The target is the TRAM domain of RimO, the ribosomal protein uS12 methylthiotransferase, from Flavobacterium psychrophilum.

Target sequence: QEKLGQTFRCIIDRKEGGHFVGRTEFDSPDVDNEVLIDATKHYVKTGEFVNIKIIEATEFDLYGEPA

Starting antibody Fv, with heavy (HC) and light (LC) chains each numbered sequentially: VH: EVQLVQSGAEVKKPGSSVKVSCKASGYTFTTYAISWVRQAPGQGLEWMGEILPGDGTAYYAQKFQGRVTITADESTSTAYMELSSLRSEDTAVYYCARVDNSYYEIDYWGQGTLVTVSS VL: NFMLTQPHSVSESPGKTVTISCTRSSGSIRYHFVQWYQQRPGSAPTTVIYRNNKRPSGVPDRFSGSIDSSSNSASLTISGLKTEDEADYYCQSSDRSLHQIVFGGGTKLTVL

All structures and outcomes here are computational predictions; none was measured.

## Variant 1: HC G54V

HC G54, in CDR-H2, makes no consistent contact with the target. Valine here is predicted to improve binding greatly, and the variant becomes the baseline. The new side chain rests against target T40, which HC L52 and N101 also touch, and probably extends the nonpolar cover over that threonine.

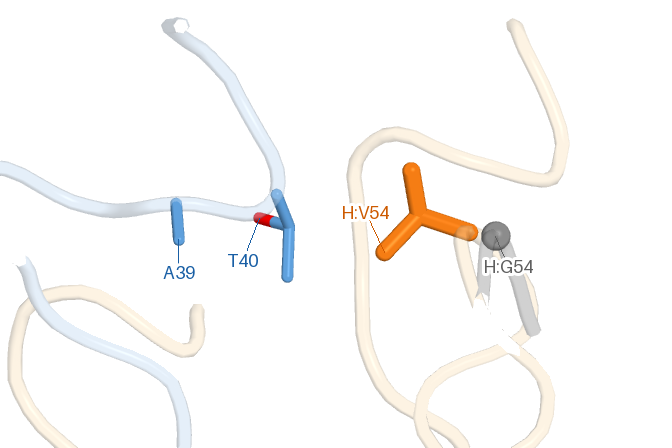
HC G54V near target A39 and T40, with the old side chain gray, the new one orange and target residues blue. Throughout, dashed lines are the polar contacts of just the one model drawn; only those that persist from model to model count as bonds in the text.

## Variant 2: LC F33Y

LC F33, in CDR-L1, lies against target E56, A57, T58 and Y63. The mutation is computed to be unfavorable and is dropped. Tyrosine hydrogen-bonds to target E56 but loses A57, while LC R51 no longer packs against E56 and LC R96 loses its salt bridge to target D61. Accommodating the hydroxyl may cost more than its bond returns.

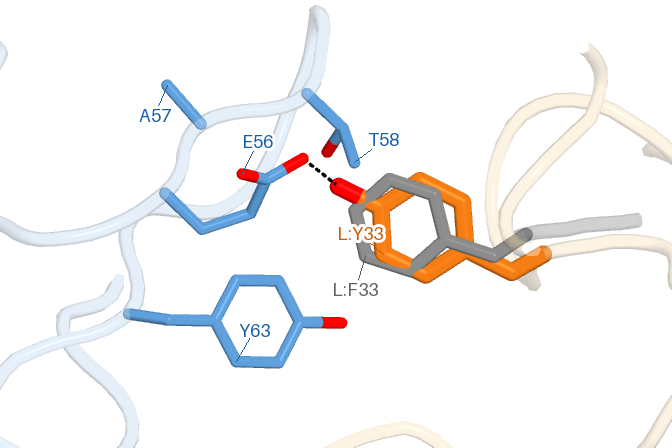
LC F33Y with target E56, A57, T58 and Y63.

## Variant 3: LC R30G/Y31R

In CDR-L1, LC R30 forms a salt bridge with target E59, and LC Y31 leans on target F60. Together the mutations are predicted to improve binding, and both enter the baseline. LC G30 and R31 make backbone hydrogen bonds to target E59 and T58, respectively, and the arginine pairs with target D61 while still touching F60. LC S28 also reaches target F60, and LC S69 bonds to target E59. A closer loop fit may explain the gain, though neither mutation can be credited alone.

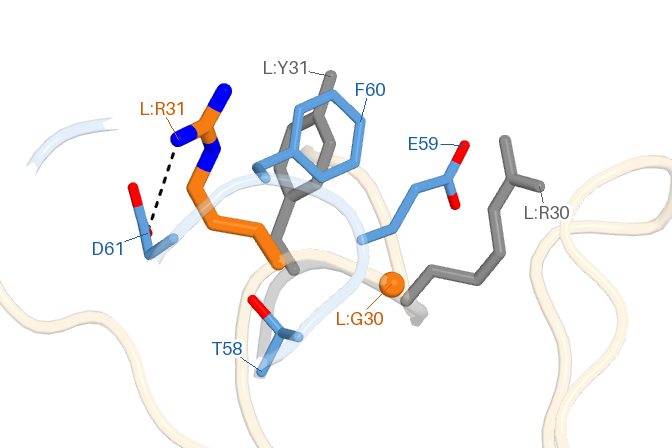
LC R30G/Y31R beside target T58, E59, F60 and D61.

## Variant 4: HC Y59K/LC R31K

HC Y59, in CDR-H2, grazes target G17 and G18, while LC R31 engages target T58, F60 and D61. The pair is computed to be strongly unfavorable, so the baseline stands. LC K31 keeps the arginine's contacts, but HC K59 finds no stable partner, and backbone hydrogen bonds from HC T31 and N101 to the target disappear. These losses may contribute, but the mutations' effects cannot be separated.

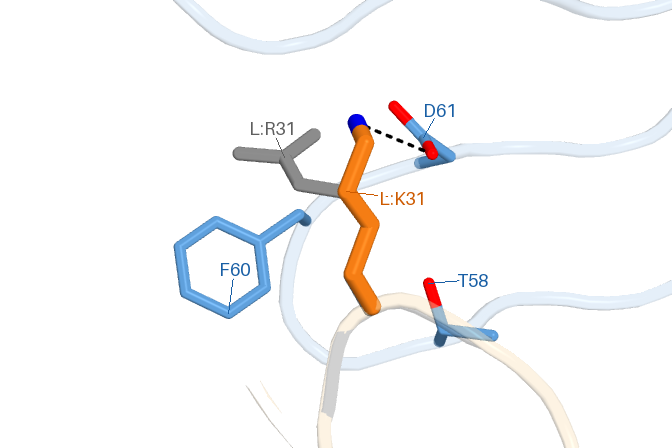
LC R31K with target T58, F60 and D61.

## Variant 5: LC H32S

LC H32, in CDR-L1, has no persistent target contact. Serine leaves predicted binding essentially unchanged and is not retained. It brushes target T58, while LC G30 and R31 lose their backbone bonds to the target, suggesting that those bonds are dispensable here.

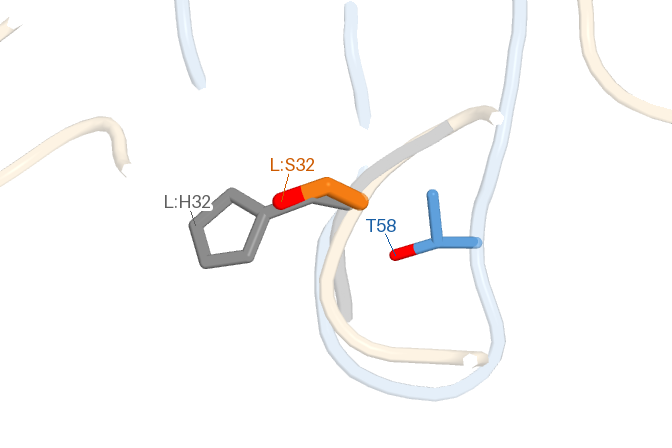
LC H32S next to target T58.

## Variant 6: LC S28V/R31N

Both CDR-L1 residues touch target F60, and LC R31 also bonds to target T58 and D61. This combination is predicted to impair binding severely and is discarded. The antibody docks differently, with LC N31 meeting target E2, K3, L4 and A57, and LC V28 skimming E2. Losing the hold on target F60 and D61 may underlie the shift, and either mutation could be responsible.

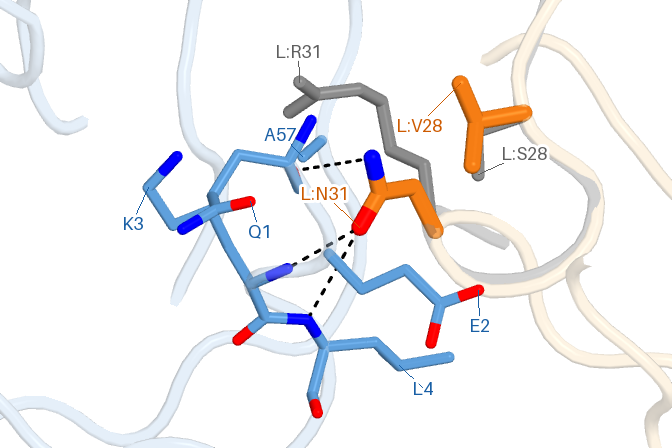
LC S28V/R31N near target Q1, E2, K3, L4 and A57, with the previous binder superimposed on the new orientation.

## Variant 7: HC D100W

HC D100, in CDR-H3, forms a salt bridge with target K41 but sits near the like-charged target D38. Tryptophan is computed to be neutral, leaving the baseline as it is. The indole lies against target K41. Relief of charge repulsion may be offset by the lost salt bridge or the added bulk.

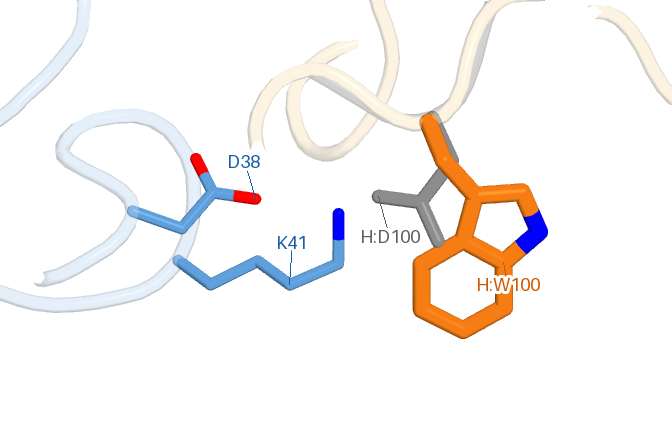
HC D100W with target D38 and K41.

## Variant 8: HC N101Q

HC N101, in CDR-H3, hydrogen-bonds to target D38 and the G18 backbone, bonds through its own backbone to target H19, and nestles against D38 and T40. Glutamine is predicted to impair binding sharply and is not kept. Of these contacts, only that with T40 survives. The extra methylene probably carries the amide out of register with its partners.

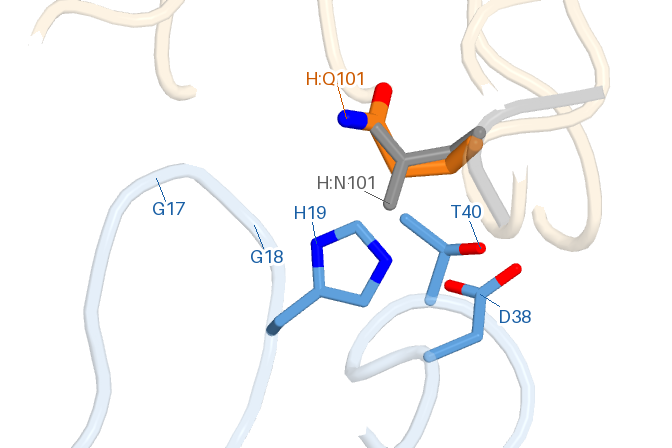
HC N101Q among target G17, G18, H19, D38 and T40.

## Variant 9: HC N101D

The same asparagine, in contact with target G18, H19, D38 and T40, becomes aspartate. The change is computed to be highly unfavorable, and asparagine stays. HC D101 retains only the backbone bond to target H19, and HC T31 and LC R31 lose their backbone bonds to the target. Aspartate matches asparagine in size, so the likely faults are its missing side-chain hydrogen-bond donor and its negative charge near target D38.

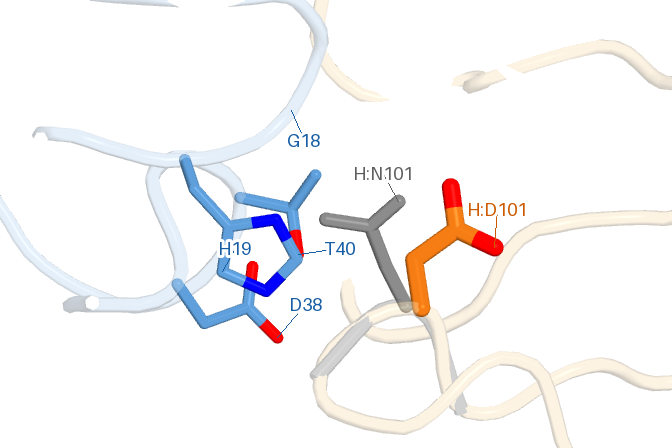
HC N101D with target G18, H19, D38 and T40.

## Variant 10: HC D100V

HC D100 pairs with target K41 and lies close to target D38. Replacing it with valine is computed to be favorable, and the mutation joins the baseline. Valine makes no lasting target contact, although HC T31 now rests against target K41. The hydrogen bonds from HC N101 to target H19 and from the HC S102 side chain to target D38 are lost. Removing the charge near D38 plausibly helps, but tryptophan does so without benefit, so compact size may matter too.

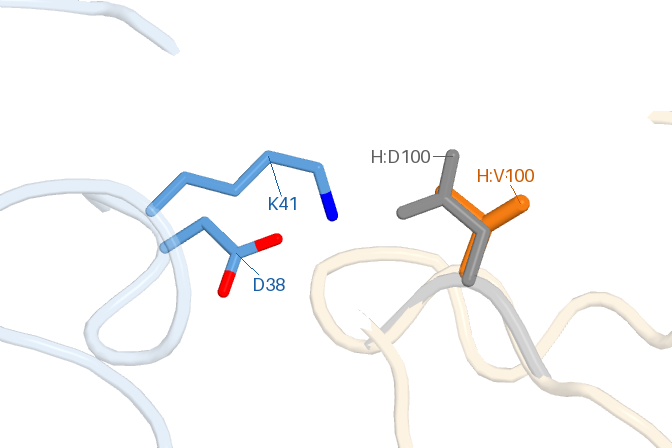
HC D100V near target D38 and K41.

## Variant 11: HC L52N

HC L52, in CDR-H2, sits against target T40. Asparagine is predicted to impair binding greatly and is set aside. It makes only glancing contact with target G18 and T40. A polar amide is probably a poor substitute for leucine's nonpolar surface here.

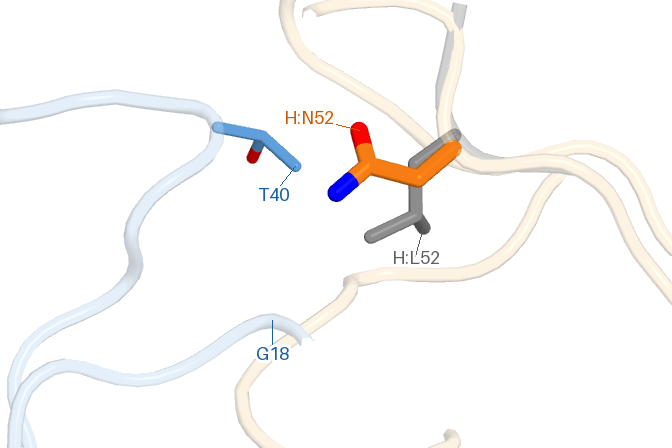
HC L52N beside target G18 and T40.

## Variant 12: HC Y104T

HC Y104, in CDR-H3, contacts target H19. The mutation is computed to be unfavorable, so tyrosine remains. Threonine loses this contact, and LC R96 loses its salt bridge to target E16, although LC H99 gains a bond to the target G17 backbone. Threonine seems too short to replace the ring against the histidine.

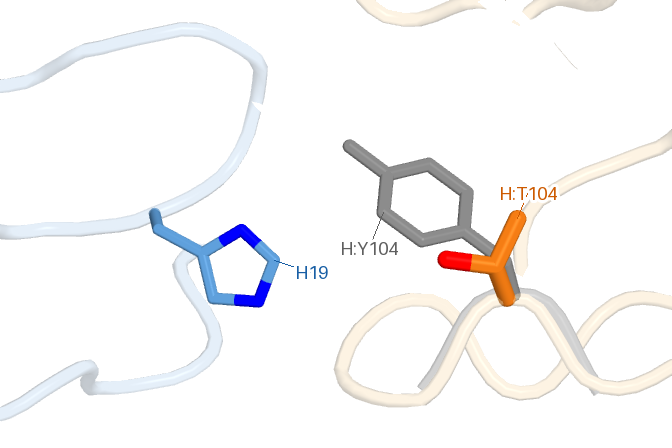
HC Y104T with target H19.

## Variant 13: HC S102P

HC S102, in CDR-H3, touches target D38 and makes backbone hydrogen bonds to it and to target H19. Proline is predicted to impair binding severely and is rejected. It presses against target H19, D38 and Y63, but the backbone bonds vanish, as do the contacts of HC N101 with target G18 and D38. Proline lacks a backbone NH and restricts the loop, which likely disrupts this network.

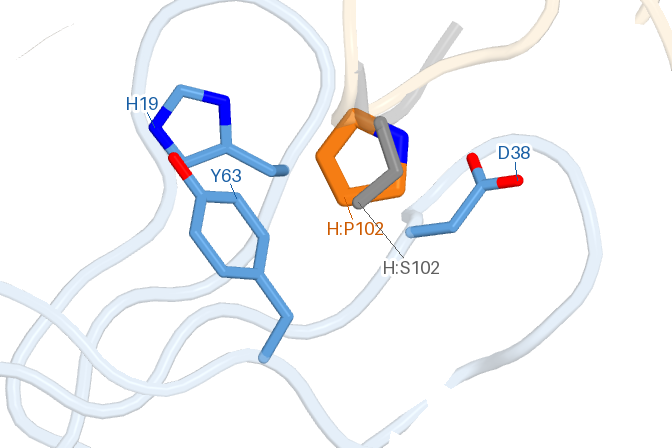
HC S102P among target H19, D38 and Y63.

## Variant 14: HC S102N

Asparagine replaces the same serine, whose backbone bonds to target H19 and D38. Predicted binding is about the same, and the baseline keeps serine. HC N102 preserves those bonds, adds side-chain bonds to target H19 and the D38 backbone, and reaches target Y63. The contacts do not explain the absence of a gain.

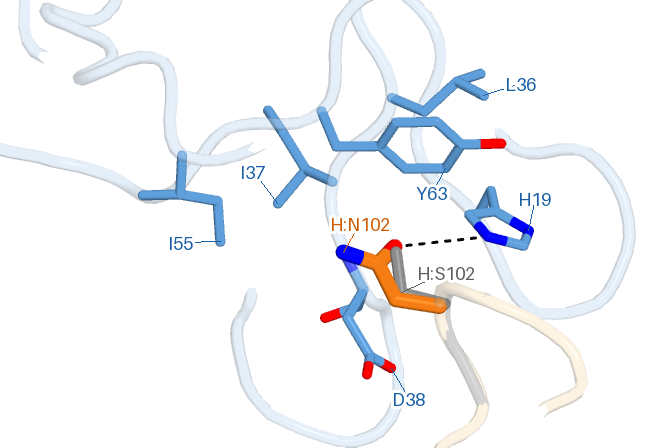
HC S102N with target H19, L36, I37, D38, I55 and Y63.

## Variant 15: HC V100D/N101L

In CDR-H3, HC V100 has no regular target partner, whereas HC N101 bonds to target G18 and D38 and touches T40. The double mutation is computed to be strongly unfavorable and is not adopted. HC D100 again sits near target D38 while pairing with K41. HC L101 touches target G18 and T40 and makes a backbone bond to H19, but cannot supply the amide's bonds. Both changes probably contribute, although leucine is not tested alone.

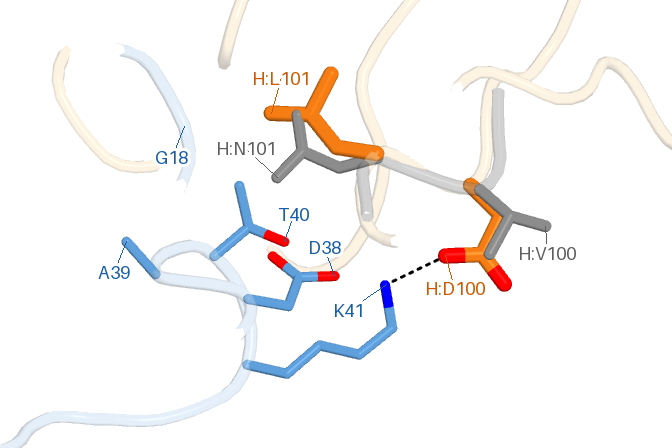
HC V100D/N101L near target G18, D38, A39, T40 and K41.

## Final design

The best design is variant 10, which carries HC G54V/D100V and LC R30G/Y31R and is predicted to bind far better than the starting antibody.

Final sequence: VH: EVQLVQSGAEVKKPGSSVKVSCKASGYTFTTYAISWVRQAPGQGLEWMGEILPVDGTAYYAQKFQGRVTITADESTSTAYMELSSLRSEDTAVYYCARVVNSYYEIDYWGQGTLVTVSS VL: NFMLTQPHSVSESPGKTVTISCTRSSGSIGRHFVQWYQQRPGSAPTTVIYRNNKRPSGVPDRFSGSIDSSSNSASLTISGLKTEDEADYYCQSSDRSLHQIVFGGGTKLTVL

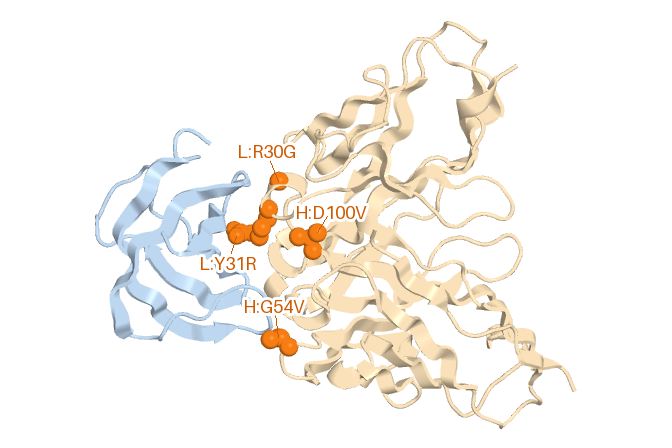
The final complex, with the target pale blue, the binder pale orange and the side chains changed from the start as orange spheres.

## What the target wants from a binder

The predictions favor a CDR-H3 that hydrogen-bonds precisely to target G18, H19 and D38. HC 101 prefers asparagine, and HC 102 a residue that preserves the backbone bonds, such as serine or asparagine. Compact, uncharged valine suits HC 100, and tyrosine at HC 104 covers target H19. In CDR-H2, aliphatic side chains at HC 52 and 54 are favored against target T40.

In the light chain, the favored arrangement places phenylalanine at LC 33 against target E56 to T58 and Y63, and combines LC G30 with R31 along target T58 to D61.

The predictions argue against acidic residues near target D38, a longer amide at HC 101, proline at HC 102, small polar replacements at HC 52 or 104, and an added hydroxyl at LC 33. Extra hydrogen bonds or salt bridges do not by themselves ensure better predicted binding.